Our target is a DUF3874 domain-containing protein from Bacteroidaceae: MEEGVEFEVLVLQQYCEQWLPAKEVTDYTVFKTSQQIQDELSEMVDISINDITFNLLKIGFKIAINPEGKPAWMMQRR

Our starting binder is an antibody Fv: VH: QVQLQESGPGLVKPSQTLSLTCSFSGFSLSTSGYGVGWIRQPSGKGLEWLAHIKSLDKTFYNPSLKSRLTISKDTSKNQVSLKITSVTAADTAVYFCARLRRKTRPFDSWGQGTLVTVSS VL: DIQMTQSTSSLSASVGDRVTITCRASQSVGKKLNWYQQKPGKAVKLLIYWISNLYSGVPSRFSGSGSGTDYTLTISSLQQEDFATYFCQQVRKVPGTFGQGTKLEIK

Computed backbone of the complex, before any changes:
């Protein structure tokens, strides 16, 4: 249900609809840090890193170390 | 300098689809800071947000109406359209389009509104 | 949905008066509250966004305050052109909901 959800969270959920959670790193894995996600959404909403983290975990995304050595969400394009 | 103008059919029969067009000037949806939305006001009643759209076809709908609403844009014409399917008398209202600032979400410039009556 | 209640539907005042219009939310709106002015036959105007930020071009006699569930719009010295209906709107939760309006009549 989208009713009663905070607008910032709705925007994050819609952003996440273009992605699938990845279980492991493959040639199709796209890495996005929580900071990258916040920056990508900053034109629409101000959403905290904590809210991004909470909601991505709730959806089922997982973190791995990206090629730059930083923790990032494992995603793949729908 | 920012201007928005609604156009619509005036009268629509029940069960038909209501189509509205917002023509605007003084800004572009390709500019990342703005969207365009639709708000309606039934006679003697309050304002109800319906939908809005921004660049790259990101669309947002009032959940209570989502199954009946379609918002779309034509960036080259500076137009935004709203369709409402299966209309009833409850859809009779003045329909406004307005520019939306995305982060803070106020509607900071409005059209004058267009009346749509649903009547048999 | 967050319900926005403007308990006063109509308010009368004289030019020069200080006028306060109130808006109550059914739950906290986290400072995400806007105020609008509507006159018959004219486009709706934004006055204030996020409680207290005065929109560009709006006269400084308009101000907003509040927190939690209780919010106010104040006109410090009422002018004849301020005759209008005033709406609050919360934009914390979907759908962004409006109050039913307070009509300000000038004596």
């Amino acid at each position: 249900m989208e009713e009663g959800v905070e607008f910032e969270v709705l925007v994050l959920q819609q952003y996440c609809e273009q992605w699938l959670p990845a279980k492991e790193v493959t040639d199709y894995t796209v890495f996005k840090t929580s900071q990258q996600i916040q920056d990508e959404l900053s034109e629409m909403v101000d959403i905290s890193i904590n809210d991004i983290t909470f909601n991505l975990l709730k959806i089922g995304f997982k973190i791995a170390i990206n090629p730059e050595g930083k923790p990032a969400w494992m995603m793949q394009r729908r | 300098q920012v201007q928005l103008q609604e156009s619509g059919p005036g009268l629509v029969k029940p069960s038909q689809t209501l189509s509205l067009t917002c023509s605007f000037s003084g800004f572009s949806l390709s500019t990342s800071g703005y969207g365009v939305g639709w708000i309606r006001q039934p006679s003697g009643k309050g304002l109800e947000w319906l939908a809005h759209i921004k660049s790259l076809d990101k669309t947002f709908y009032n959940p209570s109406l989502k199954s009946r609403l379609t918002i779309s844009k034509d960036t080259s014409k500076n137009q935004v359209s709203l369709k409402i399917t299966s209309v009833t008398a409850a859809d009779t209202a003045v329909y406004f389009c307005a520019r939306l600032r995305r982060k803070t979400r106020p509607f900071d410039s409005w059209g004058q509104g267009t009346l749509v009556t649903v009547s048999s | 949905d967050i319900q926005m209640t403007q308990s006063t539907s109509s308010l009368s005042a004289s030019v020069g008066d200080r006028v306060t219009i109130t808006c109550r939310a059914s739950q906290s709106v986290g400072k995400k509250l806007n105020w609008y002015q509507q006159k018959p036959g004219k486009a709706v105007k934004l006055l204030i966004y996020w409680i207290s930020n005065l929109y560009s071009g709006v006269p400084s006699r308009f101000s907003g305050s509040g927190s939690g569930t209780d919010y106010t719009l104040t006109i410090s010295s009422l002018q004849q052109e301020d005759f209008a209906t005033y709406f609050c709107q919360q934009v914390r939760k979907v759908p962004g909901t409006f109050g039913q309006g307070t009509k300000l009549e000038i004596k």

The site takes in the target's N-terminal loop, E2 to E6, helical residues from F7 to Q14, and a stretch from S42 to D46 where a helix gives way to a loop. It mixes acidic and hydrophobic side chains. Binder residues are marked HC for heavy chain or LC for light chain and numbered sequentially along each; unmarked residues are the target's. Every structure and every verdict on binding here comes from computation, with no experiment behind it. We compare each variant with the best design so far, the parent.

We begin with HC R105N in CDR-H3, where the arginine rests against F7 and forms a salt bridge with E8. Predicted affinity decreases. The variant has no reliable pose, but asparagine, short and neutral, probably cannot do either job.

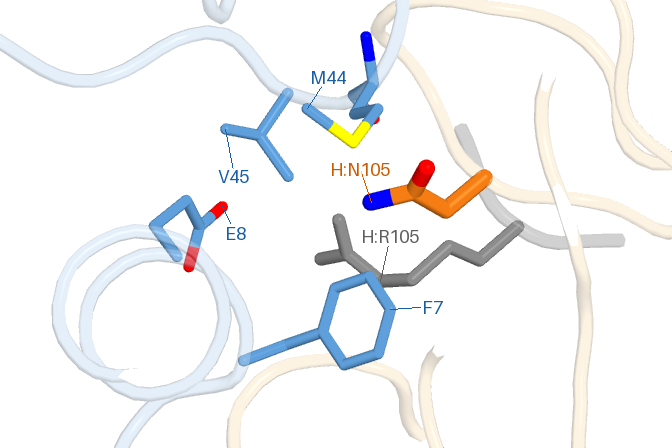
HC R105N near F7 and E8, with the old side chain in gray, the new one in orange and target residues in blue. Here and below, any dashes link polar atoms that lie close in one sampled model; the text follows the consensus of the predictions, so the two can differ.

In CDR-H2, HC F60Q replaces a ring that lies against F7, V11 and Q14. Here too, predicted affinity decreases. The binder cannot be placed with confidence, plausibly because a polar amide is a poor cover for this largely hydrophobic patch.

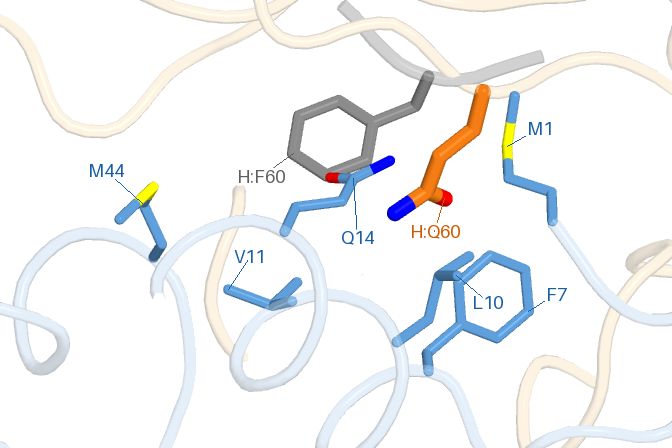
HC F60Q with the target's F7, L10, V11, Q14 and M44.

HC R105Y puts an aromatic ring in place of the arginine that meets F7 and E8. The result is a decrease in predicted affinity. No dependable pose emerges; tyrosine could in principle pack with F7, but it has no charge to offer E8.

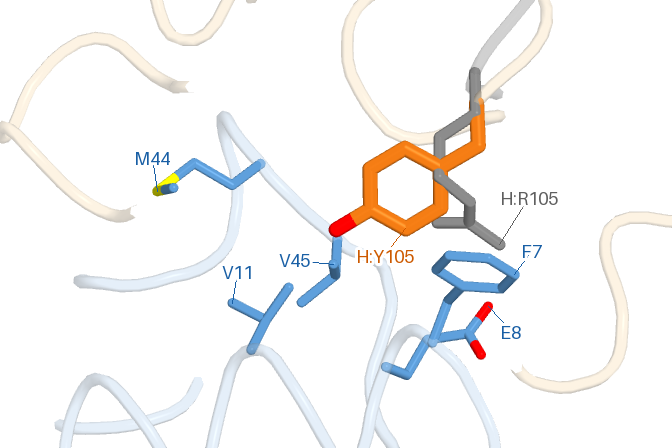
HC R105Y with the target's F7, E8 and V11.

Over in CDR-H1, HC S32Y enlarges a serine that touches E43. Predicted affinity falls. The ring may be too bulky for this spot, though the pose is too uncertain to tell us.

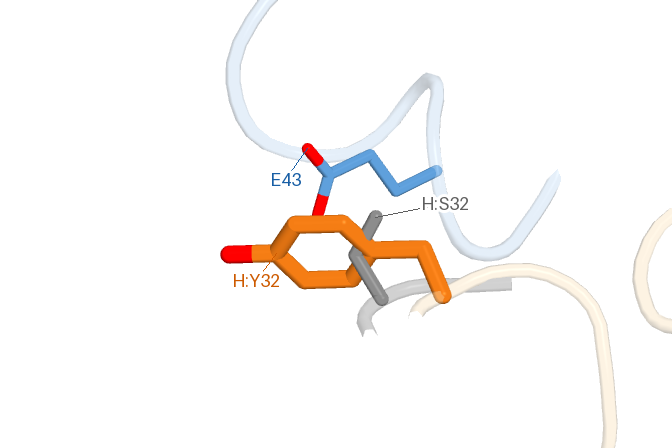
HC S32Y and the target's E43.

With HC F60K, the phenylalanine on F7, V11 and Q14 becomes a lysine. This edit decreases predicted affinity, so the starting design is still the parent. The binding mode is again unresolved. As with glutamine, losing the ring is a likely cause, and a charge would be costly to bury here.

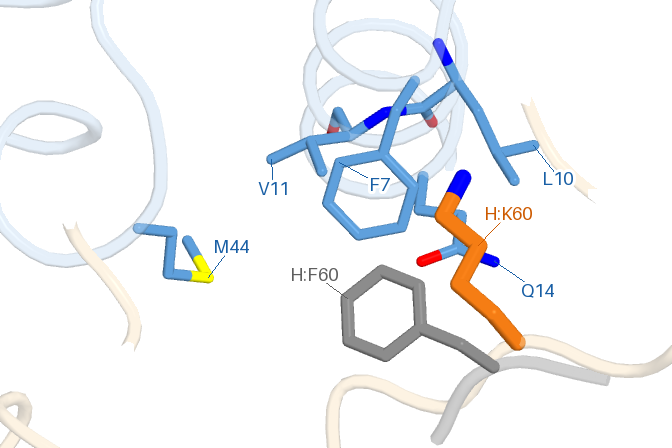
HC F60K, overlaid on the parent's pose, near F7, V11 and Q14.

Now to CDR-L3 and LC K93Y, where the lysine runs along G4, V5 and E6. Predicted affinity increases, and this variant becomes the parent. The tyrosine lies against G4 and E6. It gains no new partner, so the benefit may lie in the fit: a flat ring can settle on the backbone that a glycine leaves exposed.

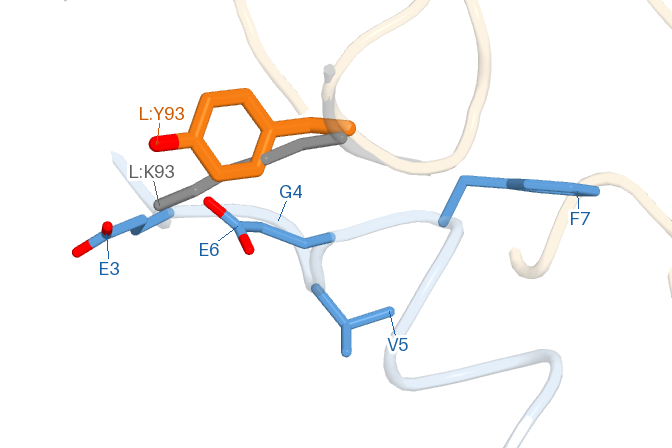
LC K93Y alongside the target's G4, V5 and E6.

LC Y93W exchanges that tyrosine, on G4 and E6, for a larger aromatic. Predicted affinity is about the same, and the tyrosine stays. Tryptophan touches G4, V5 and E6, which suggests that either ring system serves and the extra area adds little.

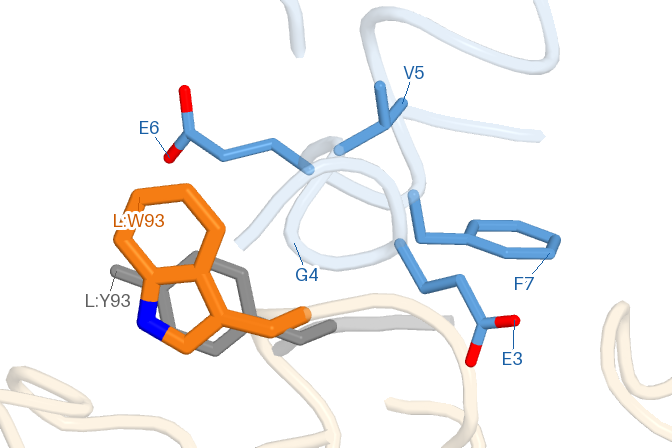
LC Y93W and the target's stretch from E3 to F7.

HC R105M substitutes methionine for the arginine that contacts F7 and pairs with E8. We see predicted affinity decrease. Methionine keeps the F7 contact but gives up the salt bridge, the probable cost. Packing around F7 also shifts, with HC W49 gaining contact while HC H52 and HC F60 lose it.

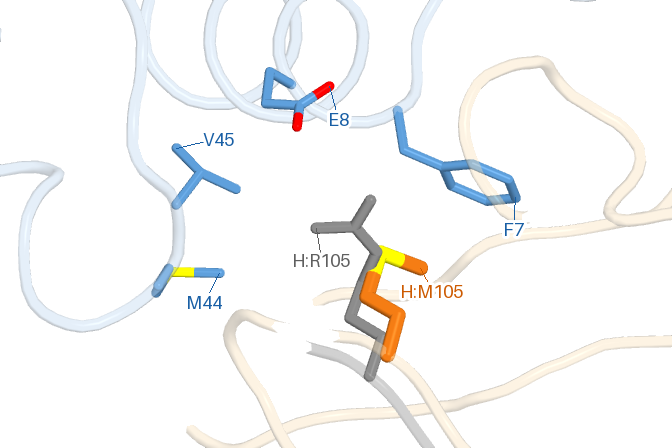
HC R105M with the target's F7, E8, M44 and V45.

Nearby, HC K103R alters a lysine that hydrogen-bonds to the S42 backbone, lies along E43 through D46 and forms a salt bridge with D46. Predicted affinity goes down. Arginine retains the salt bridge, touches S42 and makes a backbone-to-backbone hydrogen bond with M44, but the bond to S42 and the broader packing are gone. Charge alone seems insufficient; lysine's slimmer tip probably fits better.

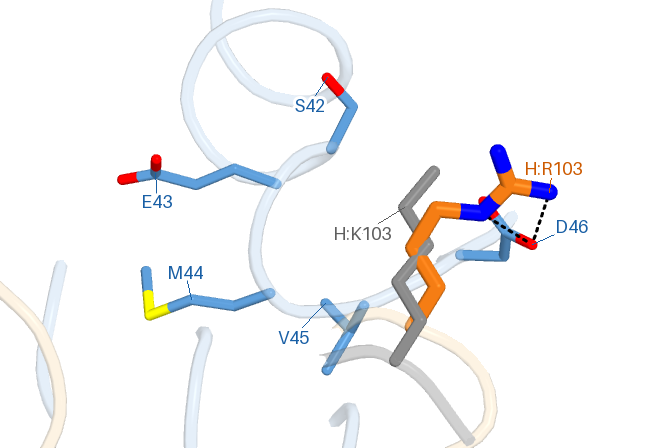
HC K103R beside the target's S42 to D46.

HC F60Y adds a hydroxyl to the ring that, in this parent, covers F7, L10, V11 and Q14. Predicted affinity holds roughly level, so we keep phenylalanine. Tyrosine preserves those contacts, hydrogen-bonds to Q14 and reaches M44, as HC R102 now does too. The ring appears to be what matters, and the cost of stripping water from the hydroxyl may cancel the additions.

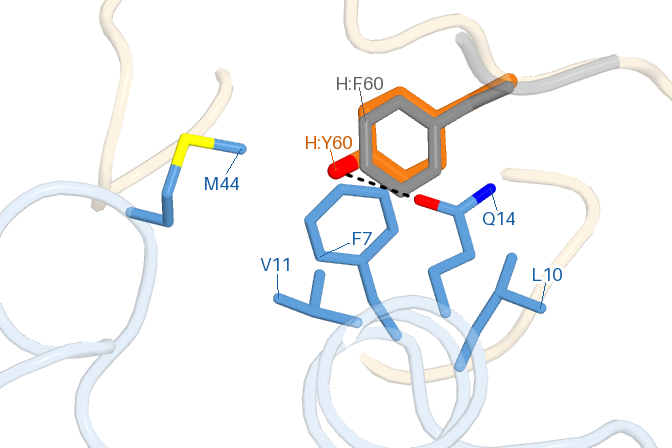
HC F60Y among the target's F7, L10, V11, Q14 and M44.

Back in CDR-L3, LC G96F changes a glycine that has no consistent contact with the target. The edit increases predicted affinity and joins LC K93Y in the parent. The new ring packs against F7, probably filling space that glycine leaves empty and burying more hydrophobic surface.

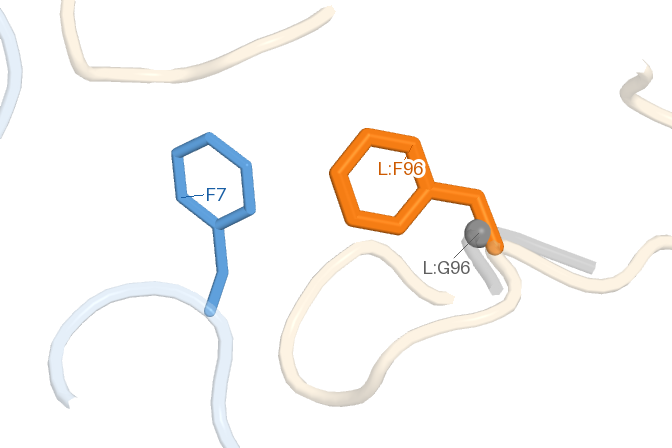
LC G96F and the target's F7.

On this parent, HC R105I trades the arginine at F7 and E8 for a branched hydrophobic residue. Predicted affinity decreases. Isoleucine still touches F7, and LC D1 picks up a backbone hydrogen bond with E2, but the E8 salt bridge is lost. Every replacement tried here removes the positive charge, which points to that pairing as the thing to preserve.

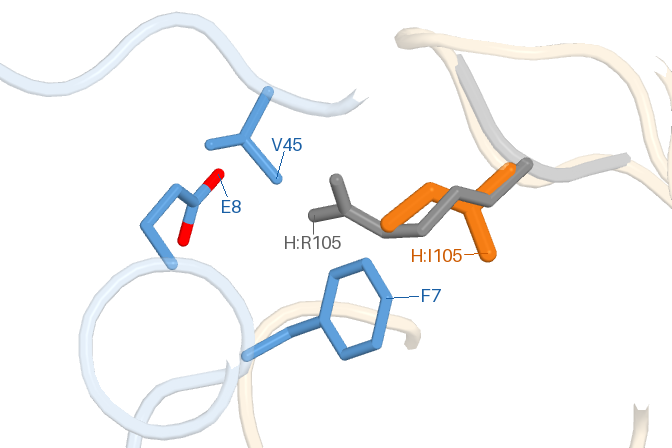
HC R105I with the target's F7, E8 and V45.

HC K54V, in CDR-H2, replaces a lysine that only grazes M44. An increase in predicted affinity follows, and the edit is carried forward. Valine packs against M44, and HC R102 and HC K103 also gain contact with it, although HC K103 loses its packing on S42 and D46. A compact, nonpolar side chain likely suits methionine better than a long, charged one.

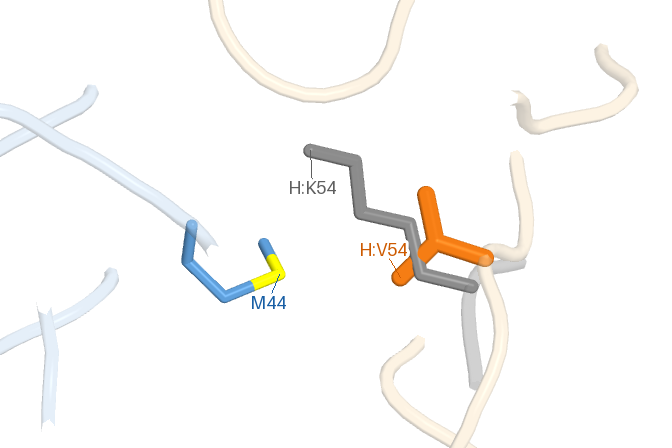
HC K54V and the target's M44.

LC R92N removes an arginine that lies against E6, forms a salt bridge with it and shares a backbone hydrogen bond with F7. Predicted affinity barely moves, and the parent stands. Asparagine keeps only the backbone bond, so this salt bridge seems to contribute little, perhaps because water competes for the charges.

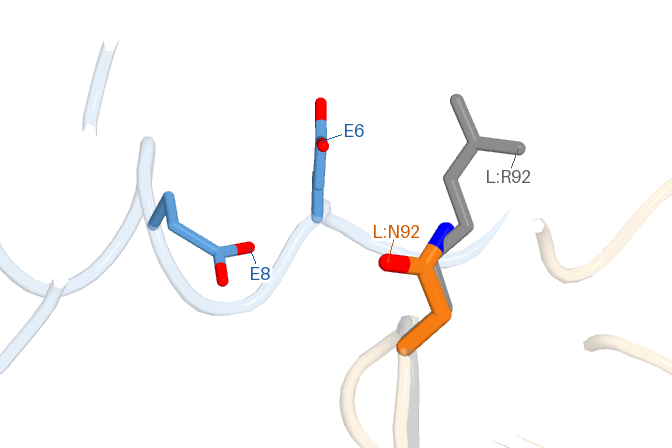
LC R92N with the target's E6 and E8.

HC R102K changes an arginine that contacts E43 and M44, engaging E43 through both a salt bridge and a hydrogen bond to its backbone. There is no appreciable change in predicted affinity, and arginine is retained. Lysine keeps the packing and the salt bridge without the hydrogen bond, suggesting that either long, positive side chain will do.

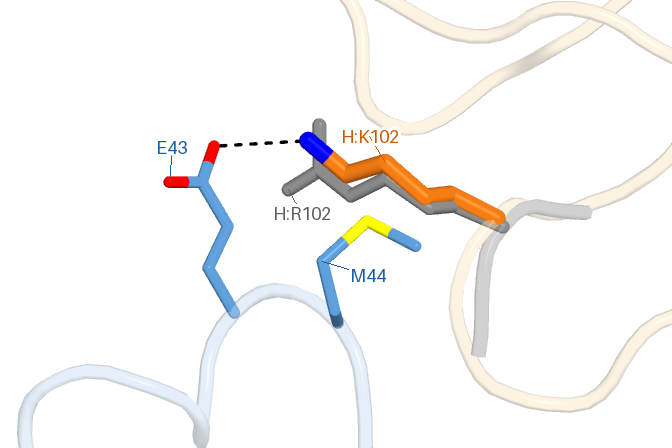
HC R102K beside the target's E43 and M44.

The best design of the series carries LC K93Y, LC G96F and HC K54V. Its predicted affinity is far higher than the start's, and its interface is modelled with confidence.

Here is its sequence: VH: QVQLQESGPGLVKPSQTLSLTCSFSGFSLSTSGYGVGWIRQPSGKGLEWLAHIVSLDKTFYNPSLKSRLTISKDTSKNQVSLKITSVTAADTAVYFCARLRRKTRPFDSWGQGTLVTVSS VL: DIQMTQSTSSLSASVGDRVTITCRASQSVGKKLNWYQQKPGKAVKLLIYWISNLYSGVPSRFSGSGSGTDYTLTISSLQQEDFATYFCQQVRYVPFTFGQGTKLEIK

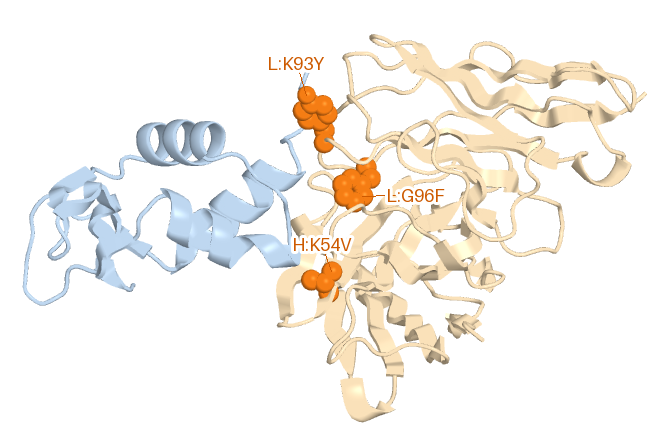
The whole final complex, with the target in pale blue, the binder in pale orange and side chains that differ from the start as orange spheres.

So what does this target want from a binder? The predictions favor hydrophobic cover for F7, L10, V11 and M44: phenylalanine or tyrosine at HC 60, phenylalanine at LC 96 and valine at HC 54. Along the N-terminal loop they favor an aromatic at LC 93, flanked by backbone hydrogen bonds from LC 92 to F7 and from LC V94 to V5.

Around that core, they favor particular positive side chains: arginine at HC 105 for E8, which also pairs with LC K32, and lysine at HC 103 for D46 and the S42 backbone. There is more latitude at HC 102, which accepts lysine, and LC 92, which accepts asparagine. The edits to avoid, on these predictions, are those that remove the charge at HC 105, put arginine at HC 103, swap the HC 60 ring for a flexible polar or charged side chain, or place tyrosine at HC 32.